Engineer: The binder covers a patch of strands, neighbouring loops and a helix face on the bacterial medium/long-chain acyl-CoA thioesterase YigI. It is an antibody Fv, numbered sequentially along each chain.

Target: MKFEPKSDTYKKKVKESFERQEFMKLINAQLIDVRPGYCEIHVPYHSSLTQQHGFFHAGIISTIADNAAGYAGFSLMEENSSVLTVEFKINLMAPGDGELLIGKSNVLKNGRTLTICTSEVFISKNGVEKLCAAAQLTLIELKNSSDQK

Starting design: VH: EVQLVESGPALVKPTQTLTLTCSFSGFSLSKGRTKVSWIRQPPGKALEWLALIRFGEEEDYITYSSSLKTRLTISKDTSKSQVVLTMTNMDPVDTATYYCARGGSKKSSALYYFGLWGRGTLVTVSS VL: QPVLTQPPSASGTPGQRVTISCSGSSSIFGRYSLSWYQQVPGTAPKLLIYGDQFRPSGVPDRFSGSKSATSASLAISGLQSEDEADYYCAAFRVTIDPTVVFGGGTKLTVL

In silico complex, binder last:
């Protein structure tokens, strides 16, 4: 499905919003790709991001699923808007056992008020990517409420 | 056995264009978001970042040092497993060892740090 | 262009702890990822620290990194003669179009 952005500077606003997030810096998250209705975020492995067995914590997996969806939706929103996650459900289907988490999100439906996204999280180990989580997210656009406030 | 090897001329005359090639072996360019950078080091001086290319699915992302961007071009040649740097209007102050580096570690190429470096190639710019 | 400042030299004796600083503006340290590189003369740089504080596999745990609002530090405990090298900090802007800046380097002498 192809979407058209409402702003010709949509990549710039997403990039700047990502850079303002202290939490993305804390976990060393990397903004990899942004297209209209799409976002991809990577998190490299480190032991500080792990659960008790040395795999990526489900919290980290969930965070990149949510953030990738937020920016996928944000890429389609008006320049003077901000975005909030209303809810999401995530299924953790395999261990985060690898060197790199890869979160990919697509807008499924860009409604007037609500934006529905899907996220898939992959774990990369020795160059092989495997799906480890899938999520569906509901976002709300806050019009006339700039992200920069 | 992941390796990066720089190649190009050892001597360039002022005003000439330098072309450097970074050749890769031991990994697939189609995997991950491969990121390759050129860094130079004048003799006895600090490392200076020049350019970066990050491979994307639909388009590559290219950035240059702001002070040198009008003189630099970075490109890839996937059929030869190479990344090429071109630098125009060379001057004696551009004499340096030129390194190519890949983002990530031996096992991952999609990270914002340089875990793999070539051995470097010295380029002398002299009349 | 952001600037990273390092002391030009540092020294220590075997077995001691040495700290090398890297300073810059709060905008750099709030938005950029820091890494540290070791360069033995005549060789290519080698990664020691990434993501401000993380060691890649194969780097001894006597190397550690930390960061504050305006500075970062590389600490080397149990100093060894082989640690005599140049040390560089680097900052990566974590975006879709990343940029990089290196510090001026610190020559570490092991006395």
């Amino acid at each position: 499905m192809k979407f058209e952005p409402k702003s010709d500077t949509y990549k710039k606003k997403v990039k700047e919003s990502f850079e303002r997030q202290e939490f993305m810096k804390l976990i060393n998250a990397q903004l990899i790709d942004v297209r209209p209705g799409y976002c991809e975020i990577h998190v490299p492995y480190h032991s500080s991001l792990t659960q008790q067995h040395g795999f990526f914590h489900a919290g980290i997996i969930s965070t990149i699923a949510d953030n990738a969806a937020g920016y996928a939706g944000f890429s389609l929103m008006e320049e003077n808007s901000s975005v909030l996650t209303v809810e999401f459900k995530i299924n953790l289907m395999a261990p985060g056992d690898g060197e790199l988490l890869i979160g990919k999100s697509n807008v499924l439906k860009n409604g007037r008020t609500l934006t529905i996204c899907t996220s898939e999280v992959f774990i990369s180990k020795n160059g092989v990517e495997k799906l480890c989580a899938a999520a569906q997210l509901t976002l709300i656009e806050l019009k006339n409420s700039s992200d920069q406030k | 056995e992941v390796q990066l090897v720089e190649s190009g001329p050892a001597l360039v005359k002022p005003t000439q264009t330098l072309t450097l090639t970074c050749s890769f072996s031991g990994f697939s360019l189609s995997k991950g978001r491969t990121k390759v950078s050129w860094i130079r080091q004048p003799p006895g001086k600090a490392l200076e970042w020049l350019a970066l290319i990050r491979f994307g699915e639909e388009e590559d992302y290219i950035t240059y040092s702001s002070s040198l961007k009008t003189r630099l071009t970075i490109s890839k040649d996937t059929s030869k497993s190479q990344v090429v740097l071109t630098m125009t209007n060379m001057d004696p102050v551009d004499t340096a060892t030129y390194y190519c580096a890949r983002g990530g570690s031996k096992k991952s190429s999609a990270l914002y740090y340089f875990g793999l470096w070539g051995r470097g190639t010295l380029v002398t710019v002299s009349s | 262009q952001p600037v990273l400042t390092q002391p030009p030299s540092a020294s220590g004796t075997p077995g001691q702890r040495v700290t090398i600083s890297c300073s810059g503006s709060s905008s750099i340290f709030g938005r950029y990822s820091l890494s540290w590189y070791q360069q033995v003369p005549g060789t290519a740089p080698k990664l020691l620290i990434y993501g401000d504080q993380f060691r890649p596999s194969g780097v001894p745990d006597r190397f550690s990194g930390s960061k504050s609002a305006t500075s970062a530090s590389l600490a080397i405990s149990g100093l060894q003669s082989e640690d005599e090298a140049d040390y560089y900090c680097a900052a990566f802007r974590v975006t879709i179009d990343p940029t990089v800046v290196f510090g001026g380097g610190t020559k570490l002498t092991v006395l």

Analyst: All structures and binding effects here come from computation, not measurement.

Engineer: Heavy Tyr112 in CDR-H3 rests against target Gln30, and light framework Tyr50 grazes target Asn28 and Tyr45. Explain what heavy Tyr112→Leu with light Tyr50→Phe does to binding.

Analyst: It impairs predicted binding. The candidate has no reliable pose, so contacts cannot explain the loss.

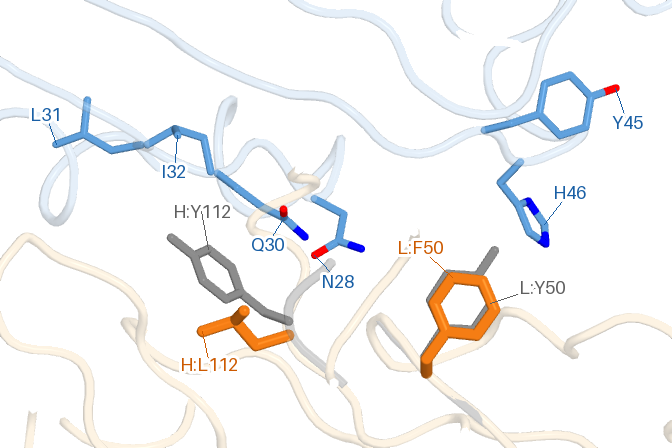
Heavy Tyr112→Leu and light Tyr50→Phe near target Asn28, Gln30 and Tyr45, with old side chains gray, new ones orange and target residues blue. Throughout, dashed lines are the polar contacts of just the one model drawn; the text follows the consensus of the predictions, so the two can differ.

Engineer: Light Ser33 in CDR-L1 just brushes target Asn28. Does light Ser33→Gly with heavy Tyr112→Ile leave binding unchanged?

Analyst: No, predicted binding goes down. The placement is again uncertain, and neither change can be singled out.

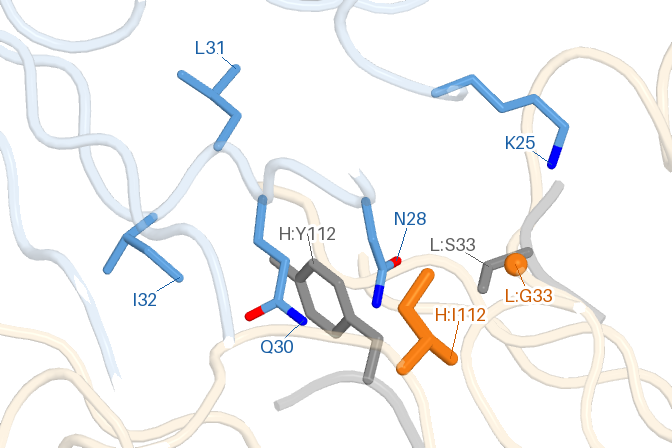
Heavy Tyr112→Ile and light Ser33→Gly near target Asn28 and Gln30.

Engineer: Would ordering heavy Tyr112→Ser alone, replacing that ring against target Gln30, give me a better binder?

Analyst: No, an equivalent one is expected, so the baseline stays. Serine makes no lasting contact and the pose shifts. Two salt bridges disappear, while heavy Tyr61 and Ser109 gain hydrogen bonds to the target's Val34 backbone and His42. These may compensate, and the ring seems dispensable here.

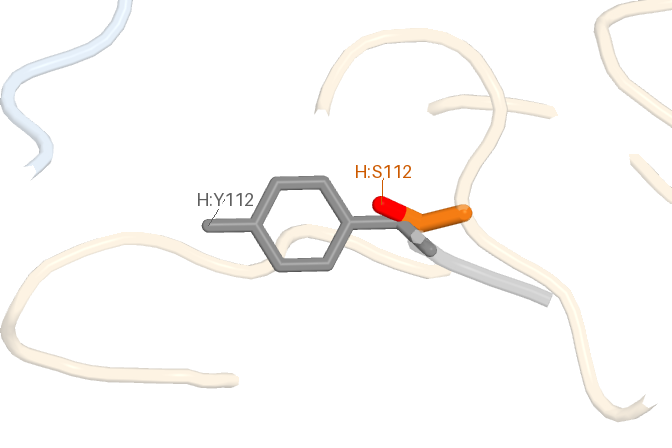
Close-up of heavy Tyr112→Ser.

Engineer: Light Ile96 in CDR-L3 contacts target Lys11, Leu31 and Asp33, while heavy Gly56 and light Tyr32 have no stable contacts. I wonder whether heavy Gly56→Thr, light Tyr32→Phe and light Ile96→Leu together weaken the binder.

Analyst: It is predicted to be stronger, in fact, and becomes the baseline. Light Leu96 lies against target Lys15, Leu31 and Asp33, with a backbone-to-backbone hydrogen bond to Leu31. Heavy Thr56 meets target Asp33, and light Phe32 grazes target Asn28. Leucine's branching may fit the strand better, but the three changes share the credit.

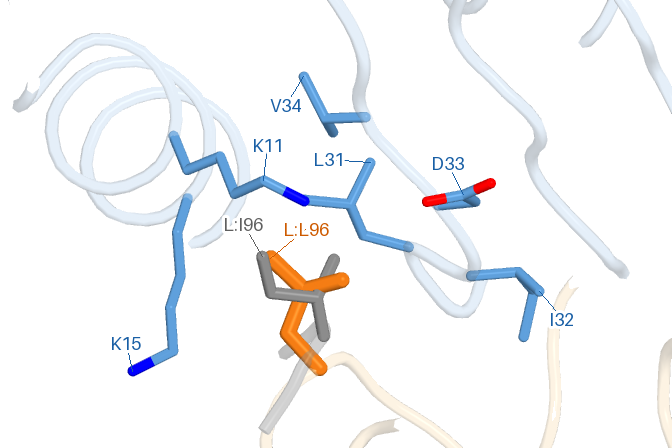
Light Ile96→Leu near target Lys15, Leu31 and Asp33.

Engineer: Heavy Tyr61 in CDR-H2 hydrogen-bonds to target Lys11 and Asp33. Light Arg31 touches target Lys25 and bonds through its backbone to Gln30, and light Val94 contacts target Ile32. What do heavy Tyr61→Met, light Arg31→Lys and light Val94→Leu do?

Analyst: They impair modelled binding. Methionine touches target Asp33 but makes neither hydrogen bond, lysine keeps only the backbone bond, and leucine scarcely reaches the strand. Heavy Glu58 also loses its salt bridge to target Arg35. Any of these losses could contribute.

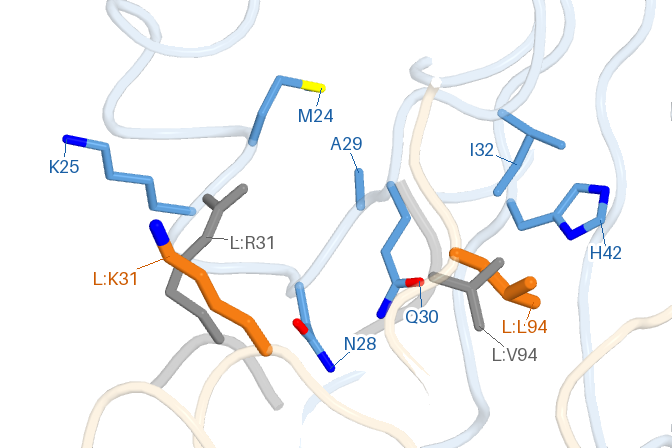
Light Arg31→Lys and Val94→Leu near target Lys25, Gln30 and Ile32.

Engineer: Light Leu96 sits against target Lys15, Leu31 and Asp33. Does light Leu96→Gln leave binding unchanged?

Analyst: No, predicted binding falls sharply, and no dependable pose emerges. Since isoleucine and leucine both settle here, I infer that the site prefers hydrocarbon to an amide, which is costly to strip of water.

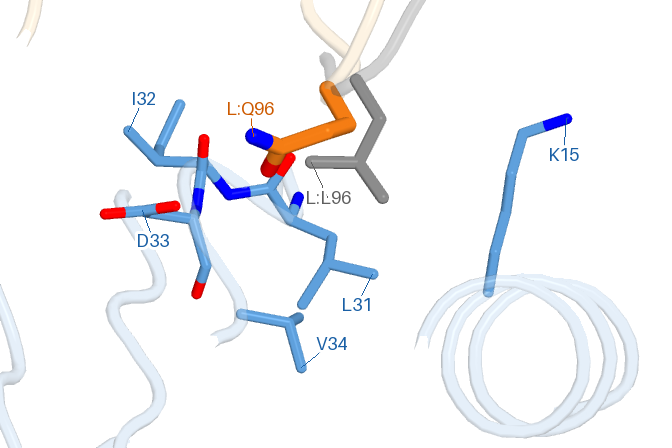
Light Leu96→Gln near target Lys15, Leu31 and Asp33.

Engineer: Heavy Ala110 in CDR-H3 only skims target Leu100. Would heavy Ala110→Pro give me a better binder?

Analyst: Yes, a far better one by prediction, and it is the new baseline. Proline holds no persistent target contact, so contacts don't explain the gain. Its ring restricts the backbone and may steady the loop in a useful shape.

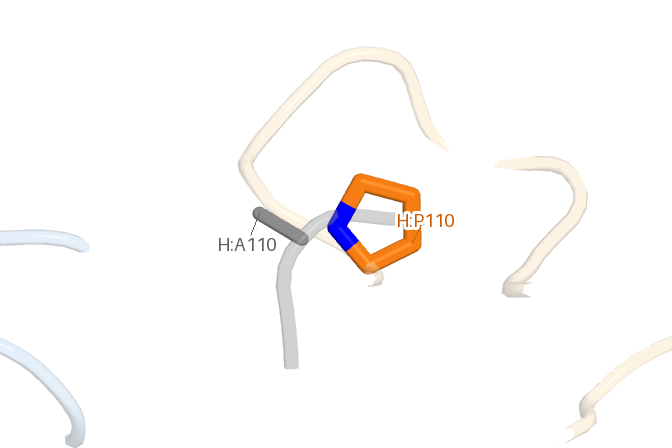
Close-up of heavy Ala110→Pro.

Engineer: Light Tyr50 now touches and hydrogen-bonds to target Glu99, and heavy Tyr61 still bonds to target Lys11 and Asp33. Could you tell me whether heavy Tyr61→Thr with light Tyr50→Arg makes a weaker binder?

Analyst: Yes, a weaker one is predicted. Arginine forms a salt bridge with target Glu99 and a hydrogen bond to Asn126, but threonine loses hold of the target. The short side chain may cost more than arginine adds, though the pair doesn't separate their effects.

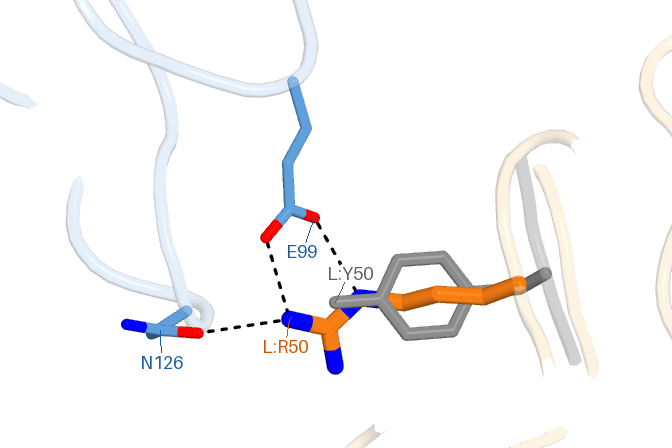
Light Tyr50→Arg near target Glu99 and Asn126.

Engineer: Explain what light Tyr50→Asn alone does, given the tyrosine's bond to target Glu99.

Analyst: It greatly impairs computed binding. Asparagine keeps no regular contact, and a few gains elsewhere don't make up for it. It is probably too short to reach that glutamate.

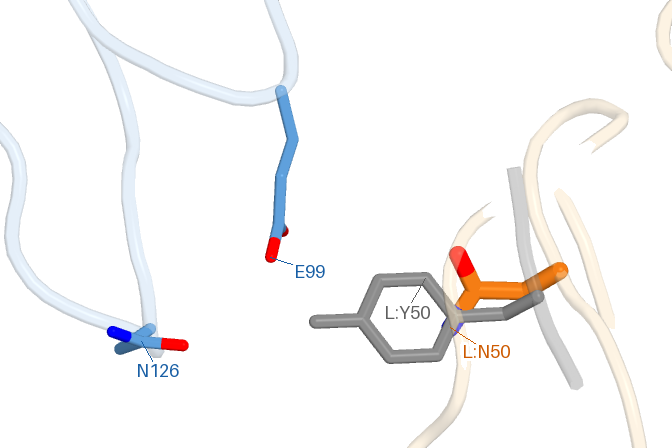
Light Tyr50→Asn near target Glu99 and Asn126.

Engineer: Heavy Tyr61 links target Lys11 and Asp33, while heavy Lys106 has no settled contact. Do heavy Tyr61→Arg and Lys106→His leave binding unchanged?

Analyst: No, predicted binding drops steeply. Arginine puts a positive charge beside target Lys11, and histidine hardly reaches target Gly127. Repulsion and the lost hydrogen bonds are plausible causes, since tyrosine's neutral hydroxyl can serve both a lysine and an aspartate.

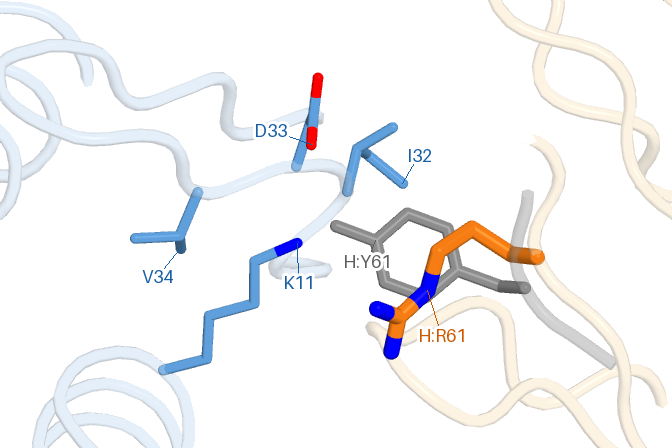
Heavy Tyr61→Arg near target Lys11 and Asp33.

Engineer: Neither light Ser33 nor light Asp52 in CDR-L2 consistently touches the target. Would ordering light Ser33→Ile with Asp52→Asn improve on the baseline?

Analyst: Yes, a better binder is expected, and both changes carry forward. Isoleucine nestles against target Gln30 and Pro44, and asparagine hydrogen-bonds to target Asn28. The backbones of light Gly30 and Phe32 also bond to that Asn28, although heavy Thr56 leaves target Asp33. Added nonpolar contact and a richer hydrogen-bond network probably account for the pair's gain.

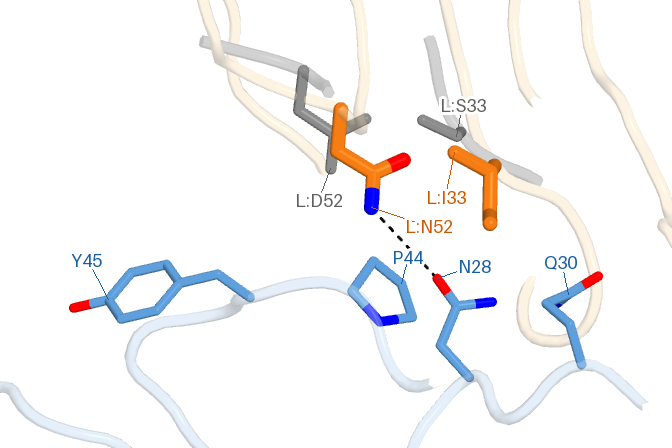
Light Ser33→Ile and Asp52→Asn near target Asn28, Gln30 and Pro44.

Engineer: Heavy Ser108 hydrogen-bonds to target Ser124 and touches Glu129, and light Phe32 has that backbone bond. Might heavy Ser108→Gly with light Phe32→Leu weaken the binder?

Analyst: It is modelled as no weaker, just equivalent, so the baseline stands. Glycine drops the bond to target Ser124, while leucine keeps the one to target Asn28, which needs no particular side chain. Gains and losses elsewhere may balance.

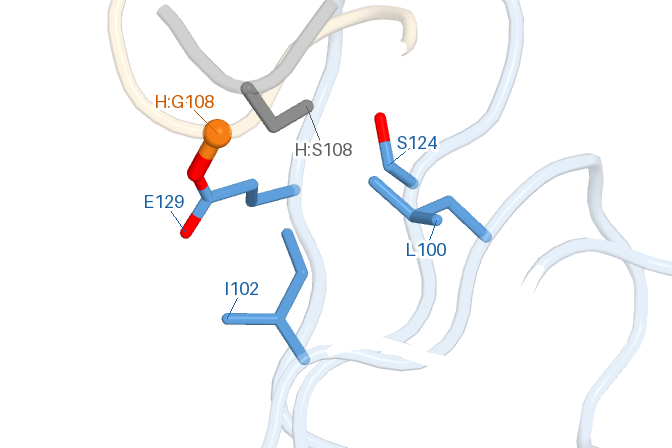
Heavy Ser108→Gly near target Ser124 and Glu129.

Engineer: Heavy Arg33 in CDR-H1 forms a salt bridge with target Glu40. Light Ile33 contacts target Gln30 and Pro44, and light Phe54 contacts target Tyr45 and Glu99. What do heavy Arg33→Asp, light Ile33→Tyr and light Phe54→Leu do?

Analyst: They severely impair predicted binding. Aspartate gives up the salt bridge, leucine loses target Tyr45, and light Tyr50 comes away from target Glu99. The new tyrosine keeps isoleucine's partners and adds target Asn28. Reversing the charge is a likely cause, but it is not isolated.

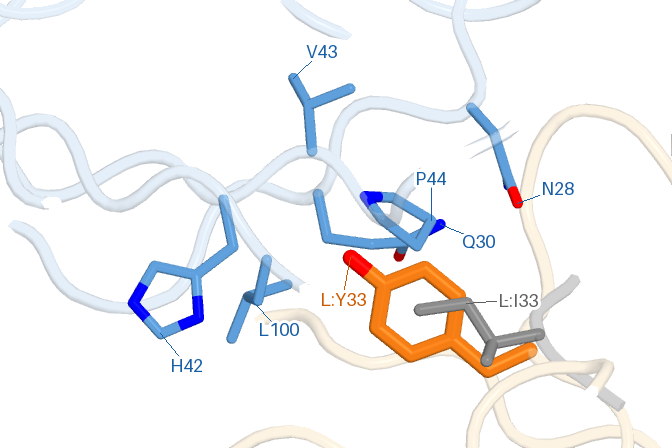
Light Ile33→Tyr near target Asn28, Gln30 and Pro44.

Engineer: Heavy Leu111 leans on target Ile32, light Phe32 bonds to target Asn28, and light Arg93 pairs with target Glu19. Do heavy Leu111→Tyr, light Phe32→Gly and light Arg93→Lys leave binding unchanged?

Analyst: Yes, about unchanged in the prediction, so none is adopted. Each replacement preserves its predecessor's contact, which may explain the tolerance, although three other light-chain hydrogen bonds to target Asn28 disappear.

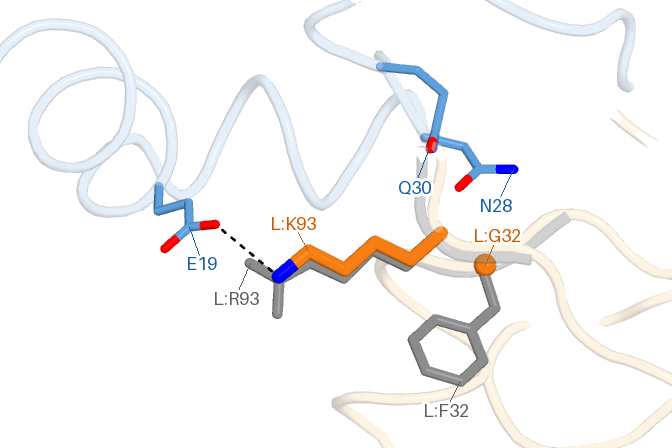
Light Arg93→Lys and Phe32→Gly near target Glu19, Asn28 and Gln30.

Engineer: Which design comes out best?

Analyst: The one with heavy Gly56→Thr and Ala110→Pro plus light Tyr32→Phe, Ser33→Ile, Asp52→Asn and Ile96→Leu. It is predicted to bind far better than the start, with a confidently modelled interface.

Final design: VH: EVQLVESGPALVKPTQTLTLTCSFSGFSLSKGRTKVSWIRQPPGKALEWLALIRFTEEEDYITYSSSLKTRLTISKDTSKSQVVLTMTNMDPVDTATYYCARGGSKKSSPLYYFGLWGRGTLVTVSS VL: QPVLTQPPSASGTPGQRVTISCSGSSSIFGRFILSWYQQVPGTAPKLLIYGNQFRPSGVPDRFSGSKSATSASLAISGLQSEDEADYYCAAFRVTLDPTVVFGGGTKLTVL

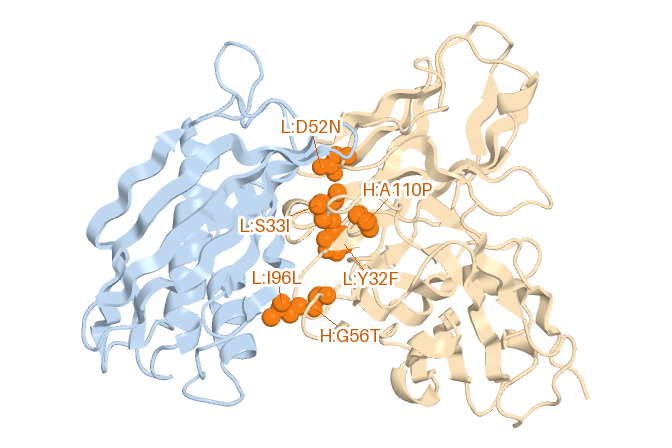
The final complex, with the target pale blue, the binder pale orange and the changed side chains as orange spheres.

Engineer: What does this target want from a binder?

Analyst: The predictions favor leucine at light 96, against the target's Lys15 and Asp33, tyrosine at light 50 to reach target Glu99, and proline at heavy 110. Evidence from combined changes supports heavy Tyr61 between target Lys11 and Asp33, heavy Arg33 facing target Glu40, light Ile33 against target Pro44, and light Asn52 beside target Asn28. Light 32 seems to need only its backbone, and either arginine or lysine at light 93 pairs with target Glu19.

The predictions argue against glutamine at light 96 and a short side chain at light 50. Less directly, they discourage a positive charge at heavy 61 and a negative one at heavy 33.